Interviewer: The target is a bacterial glutamine amidotransferase domain-containing protein, or possibly one domain of it: MRKSLRVGVIGDYNPASRFHAATNTALGHAADALALAVDVEWLPTPALAEDGYEAVLIPFDALWCAPGSPYQSMAGALQAIQFARERGRPFFGT

The binder is an antibody Fv that starts as: VH: EVTLKESGPALVKPTQTLTLTCTFSGFSLSTSGVYAGWIRQPPGKALEWLANIMKRDGKSYNPSLKNRLTISKDTSKNQVVLTMTNMDPVDTATYYCARTYYNNIDVWGQGTMVTVSS VL: DIQMTQSPSSLSASVGDRVTITCLASEDIDGLLAWYQQKPGKAPKLLIYAASILASGVPSRFSGSGSGTDYTLTISSLQPEDFATYYCQQSFELPYTFGGGTKVEIK

Backbone model:
Amino acid sequence: MRKSLRVGVIGDYNPASRFHAATNTALGHAADALALAVDVEWLPTPALAEDGYEAVLIPFDALWCAPGSPYQSMAGALQAIQFARERGRPFFGT
Amino acid sequence: EVTLKESGPALVKPTQTLTLTCTFSGFSLSTSGVYAGWIRQPPGKALEWLANIMKRDGKSYNPSLKNRLTISKDTSKNQVVLTMTNMDPVDTATYYCARTYYNNIDVWGQGTMVTVSS
Amino acid sequence: DIQMTQSPSSLSASVGDRVTITCLASEDIDGLLAWYQQKPGKAPKLLIYAASILASGVPSRFSGSGSGTDYTLTISSLQPEDFATYYCQQSFELPYTFGGGTKVEIK
């Protein structure tokens, strides 16, 4: 059985966005190429700007910044990026 | 079937703290993309979004009311609780609990009217 | 905060008429707009999200269009049950904000 990774996508998921759909597809392709199971969860940026935001981020092995539309909270997105840097979480920007 | 039902006092005096409880069924706050939250509508006026809560206590608040609002949840009871401090007559409104699925408020409770008066 | 301006504030129309309601955002909201129907004494009901996608169970006579700052709700053939107030709402940034509403009255 593949080792499962939890990937948090920092972004305000829009089901109609082809860029958001492409992000999910790209993570699936990377997981297949590495023989890994990947669980993807999108993390809304406003929650990342509030006190207690660490609890939202702690469970994830890696973080990914969503492409496309501006974040509902740039402050939330930046706080999550800082969290990843300070805690040594692998981090991707698109 | 998704339902949400608001409960709490119909009358609150100025300066008191309002506590509203939303009891929901047919969905889980452990599902990605799902929020439960609160919106209010003063009589004859526009809707105003107040707060949302999601899994792992992810929260968001209307910045204009942030210092007065606290949202919390009790997943064992399928409940979301809103507390609003220092109530004033301008806060008289119908308060709705609602589910948001990603950015769309797709299911609303029936609402509860709260009057703030001496 | 992004302000949402609806027009008209009210209108009267006959059954079978085509009805158009507009919503203007104070800045570009990238199609992140929803429409709600609220009947007297009832909670709002989601009609359209992402500017043009019908919510489940919504009749096909409802449609949405627009981009940038300008958005439109159209009812292609007004029915008696469409008597309601309609609201737009942006989800581009928090706080979510709503238009002031358009009251549709049946003649």

Where does it sit?

Designer: On a surface made of target strand residues such as R6 and E41, helical residues including P46 and V56, and loops around Y13, P44, F60 and Q72. Antibody residues carry a VH or VL label, and numbering is sequential along each chain. All structures and binding changes here are computed, with none measured at the bench.

Interviewer: What happens with VH Y102G?

Designer: This CDR-H3 tyrosine rests against target Y13. The swap is predicted to be deleterious, and the starting design remains our template for comparison. The mutant cannot be placed reliably. Glycine probably costs an aromatic contact and loosens the loop.

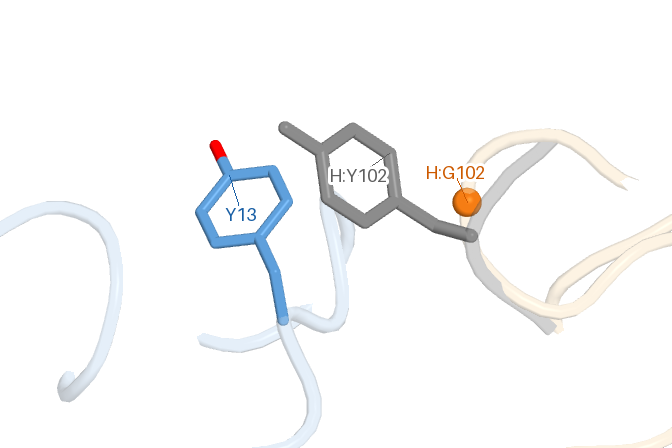
VH Y102G beside target Y13, with the old side chain in gray, the new residue in orange and the target in blue. In every panel, a dashed line is a polar contact in that particular model; the discussion ignores those that don't recur across predictions.

Interviewer: What about reversing a charge with VL E93K?

Designer: The glutamate, in CDR-L3, only grazes target Q72. This mutant is predicted to bind far better and becomes the template. Lysine lies against Q72, and neighboring VL L94 gains a hydrogen bond to it, backbone to backbone. Since glutamine is uncharged, the benefit may come from the longer side chain seating the loop.

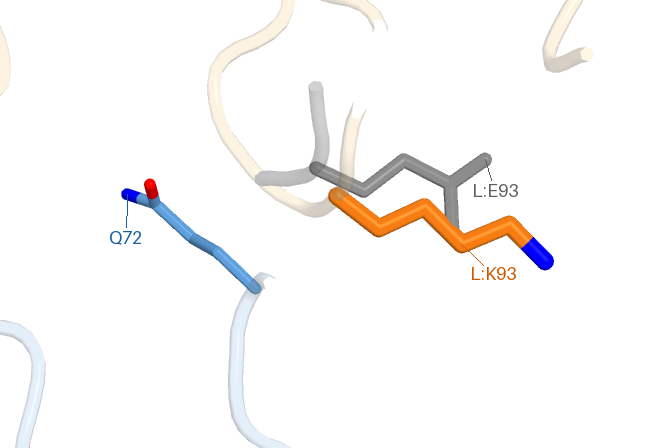
VL E93K next to target Q72.

Interviewer: And VH S32N, in CDR-H1?

Designer: The serine sits against target E41. Asparagine is predicted to be beneficial, so it is carried forward. It meets the same glutamate, and the contacts offer no clear explanation for the gain.

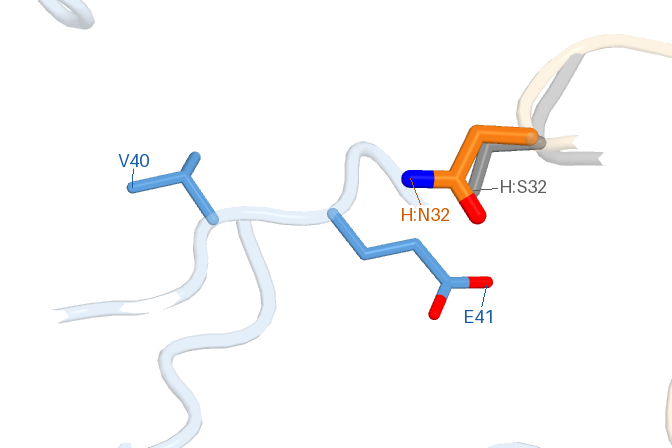
VH S32N with target V40 and E41.

Interviewer: How do VH Y35L and VL S91Y fare together?

Designer: VH Y35 in CDR-H1 leans on target P44, while VL S91 in CDR-L3 hydrogen-bonds to target Q72 through its backbone. The double mutant is predicted to bind better, and both swaps join the template. The leucine hardly reaches P44, and the new tyrosine keeps the backbone bond. VL K93 lies against Q72 here too. Neither swap is tested alone, so neither can take the credit.

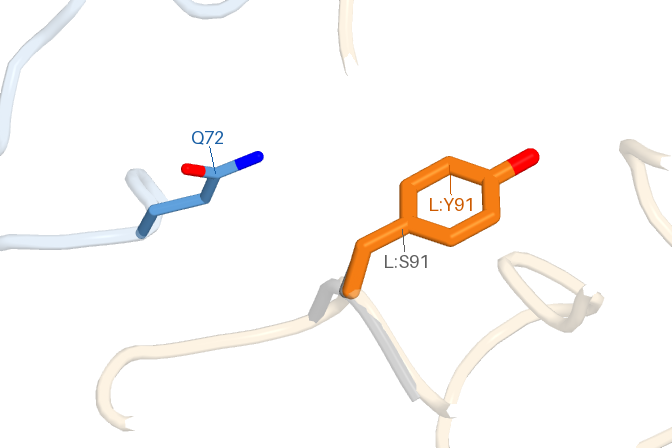
VL S91Y beside target Q72.

Interviewer: What does VL L94S do?

Designer: That CDR-L3 leucine nestles against target P46 while its backbone bonds to that of target Q72. Serine is predicted to be strongly deleterious, so leucine stays. No dependable binding arrangement emerges. Serine could in principle make the same backbone bond, which suggests that the nonpolar contact with proline is what it fails to supply.

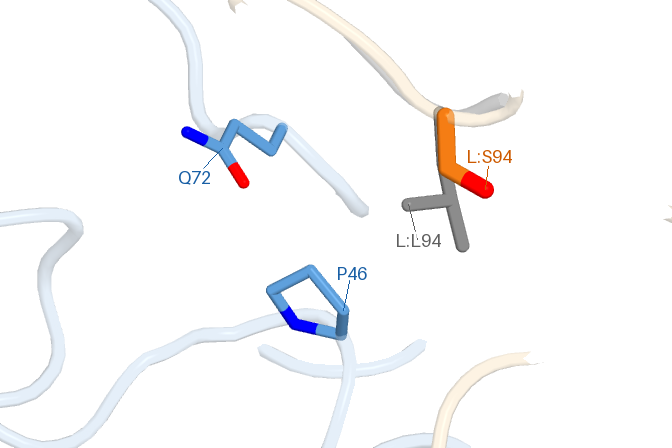
VL L94S laid onto the template's pose, with target P46 and Q72.

Interviewer: Suppose CDR-L2 takes VL I53V.

Designer: The isoleucine just brushes target A16. The swap is predicted to be neutral, and the template is unchanged. Valine, one carbon smaller, has no consistent contact with the target, so that light touch appears dispensable.

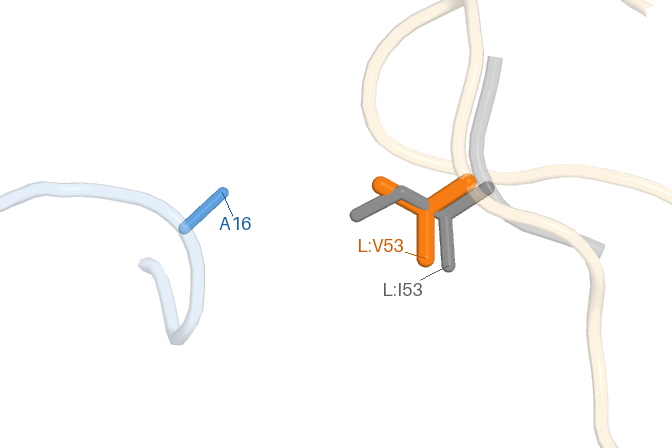
VL I53V near target A16.

Interviewer: And VH K59W, in CDR-H2?

Designer: The lysine makes only glancing contact with target P46, A47 and E50. With tryptophan the antibody is predicted to bind far worse, and the swap is dropped. Its placement on the target is uncertain. A bulky ring may fit poorly, or the loss of positive charge near E50 may matter.

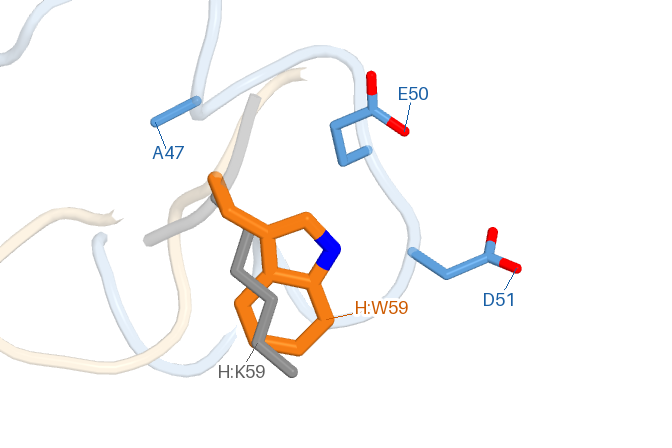
VH K59W overlaid on the template's pose, with target A47, E50 and D51.

Interviewer: What about VH K55G, in the same loop?

Designer: This lysine lies along target E41 and forms a salt bridge with it, although the positive target R6 is nearby. The swap is predicted to be highly deleterious, so lysine is retained. There is no trustworthy pose for the mutant. Glycine removes both the charge and the side-chain surface, which likely outweighs any relief from repulsion by R6.

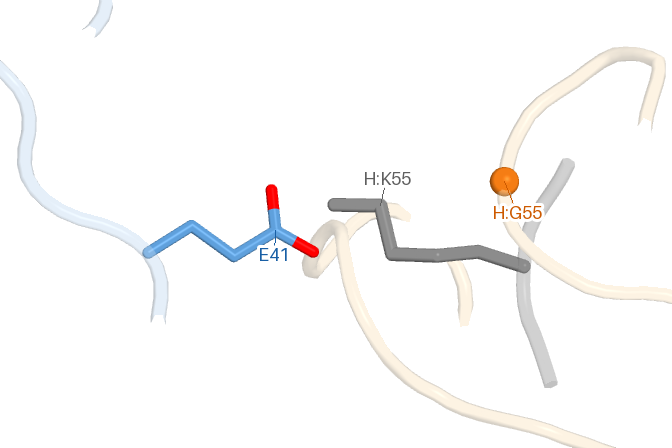
VH K55G beside target E41.

Interviewer: Back at VH K59, how does K59Q compare with the template?

Designer: Again the starting point is a lysine skimming target P46, A47 and E50. This mutant is also predicted to bind much worse and is set aside. Glutamine keeps those faint contacts. Elsewhere, VH N32 gains a hydrogen bond to the target V40 backbone, VH M54 meets target V56, and VH K55 is no longer close to target R6, but VH R56 loses its bond to the V56 backbone. Bulk alone cannot explain both replacements. Each removes the positive charge, making that the more plausible common cause.

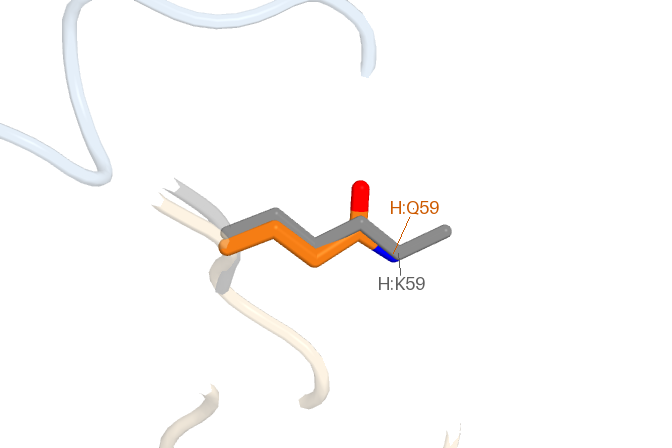
VH K59Q, with no target residue close enough to be drawn.

Interviewer: What comes of VL L32T, in CDR-L1?

Designer: The leucine lightly touches target N14. Threonine is predicted to be neutral, and the template keeps leucine. The smaller, more polar side chain makes no lasting target contact, consistent with a position on the rim that contributes little.

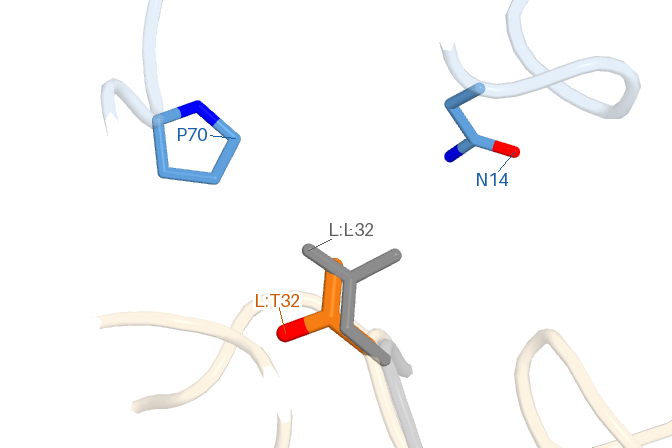
VL L32T with target N14 and P70.

Interviewer: And VH G58S combined with VL I53V?

Designer: The CDR-H2 glycine grazes target A47 and V56, as the VL isoleucine does target A16. Together the swaps are predicted to be strongly deleterious, and neither is kept. The modelled complex is too uncertain to assign contacts. Because VL I53V alone makes little difference, suspicion falls on the serine. The loop may need glycine's small size or its unusual backbone angles.

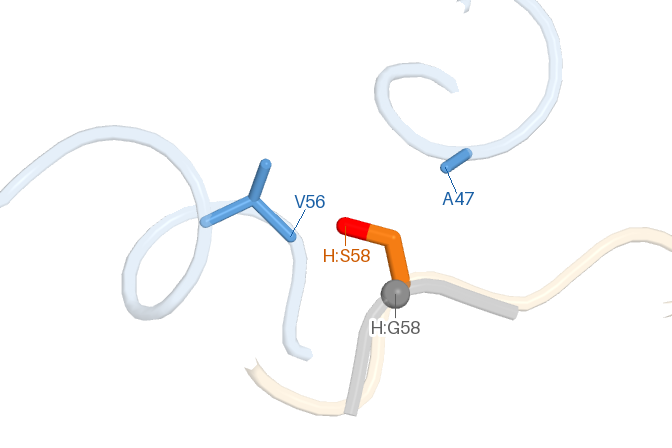
VH G58S laid onto the template's pose, with target A47 and V56.

Interviewer: What happens when VH R56F puts an aromatic ring in CDR-H2?

Designer: The arginine forms a salt bridge with target E41, hydrogen-bonds to the target V56 backbone and rests against target V56, P59 and F60, with target R6 close by. The mutant is predicted to bind far worse, so arginine stays. The antibody shifts, and phenylalanine contacts target R6, D39, E41 and F60, bonding to E41 through its backbone. VH K55 trades its E41 salt bridge for one with D39, and VH N32 leaves E41 for target Y13 and W42. Arginine's combination of charge, reach and hydrogen bonding probably holds the original alignment.

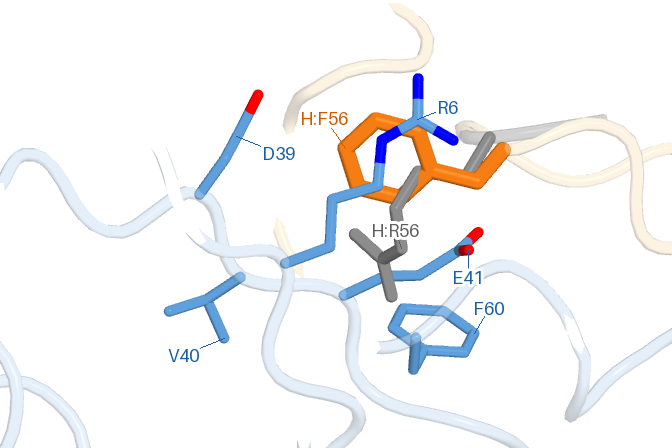
VH R56F with the old binder laid onto the new pose, showing target R6, D39, V40, E41 and F60.

Interviewer: How about methionine in CDR-H3, with VH Y102M?

Designer: In the current template, the tyrosine lies against both target Y13 and P15. Methionine is predicted to be very deleterious and is not adopted. It reaches Y13 but loses P15. Taken with the glycine mutant, this suggests that the patch suits a broad, flat ring, which a flexible chain cannot imitate.

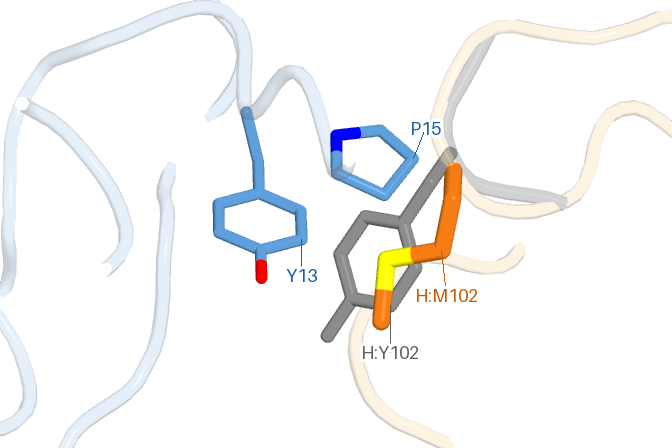
VH Y102M beside target Y13 and P15.

Interviewer: What does VH G58F do on its own?

Designer: This is the glycine that sits just within reach of target A47 and V56. The mutant is predicted to bind much worse, leaving the template as it is. No reliable pose is found. With both a small polar residue and a large aromatic one faring badly, a tight space or a glycine-dependent turn seems likely.

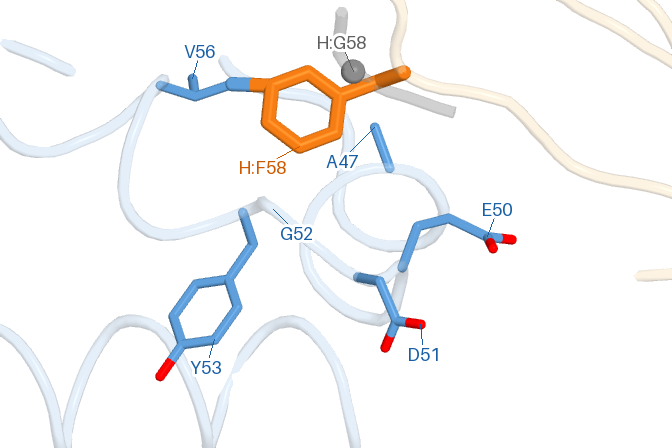
VH G58F with target A47, E50, D51, G52, Y53 and V56.

Interviewer: And VH M54I with VL K93R?

Designer: The CDR-H2 methionine rests on target P44, and the CDR-L3 lysine on target Q72. The pair is predicted to be deleterious, so neither is carried forward. Isoleucine keeps P44 and adds target A47 and V56, whereas arginine scarcely meets Q72. VH K55 moves away from target R6 and loses its packing against target E41, and VH R56 loses its bond to the V56 backbone. Those lost contacts may outweigh the new ones, but the two swaps' effects cannot be separated.

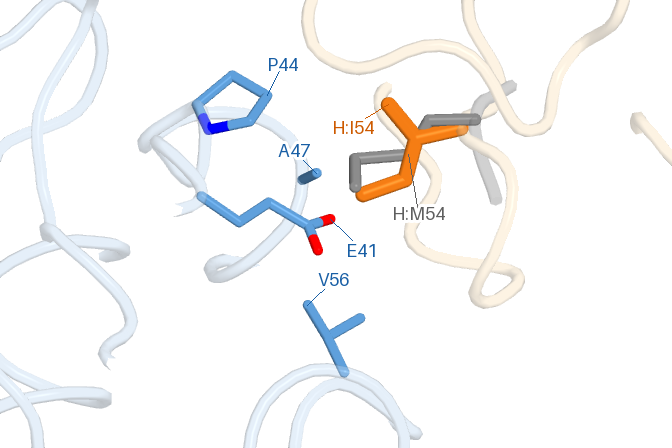
VH M54I with target E41, P44, A47 and V56.

Interviewer: Which design comes out best overall?

Designer: The one carrying VH S32N and Y35L with VL S91Y and E93K. It has a confidently modelled interface and is predicted to bind far better than the start: VH: EVTLKESGPALVKPTQTLTLTCTFSGFSLSTNGVLAGWIRQPPGKALEWLANIMKRDGKSYNPSLKNRLTISKDTSKNQVVLTMTNMDPVDTATYYCARTYYNNIDVWGQGTMVTVSS VL: DIQMTQSPSSLSASVGDRVTITCLASEDIDGLLAWYQQKPGKAPKLLIYAASILASGVPSRFSGSGSGTDYTLTISSLQPEDFATYYCQQYFKLPYTFGGGTKVEIK

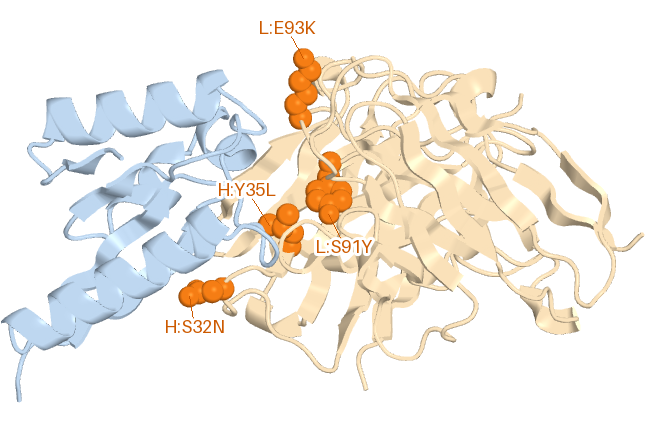
The whole final complex, with the target in pale blue, the binder in pale orange and side chains that differ from the start as orange spheres.

Interviewer: So what does this target want from a binder?

Designer: The predictions favor positive side chains facing its glutamates: VH K55 and R56 at target E41, and VH K59 near target E50, which also forms a salt bridge with framework VH K66. They favor an aromatic VH Y102 across target Y13 and P15, and a nonpolar VL L94 on target P46. VH M54 and VL F92 similarly cover target P44 and P70. Target Q72 is a hub, with VL K93 lying against it and hydrogen bonds from VH N103, VL Y96 and the backbones of VL Y91 and L94.

The rim positions VL L32 and I53 appear to tolerate smaller residues. The predictions disfavor removing the CDR-H2 positive charges, giving up the VH Y102 ring, making VL L94 small and polar, or adding a side chain at VH G58.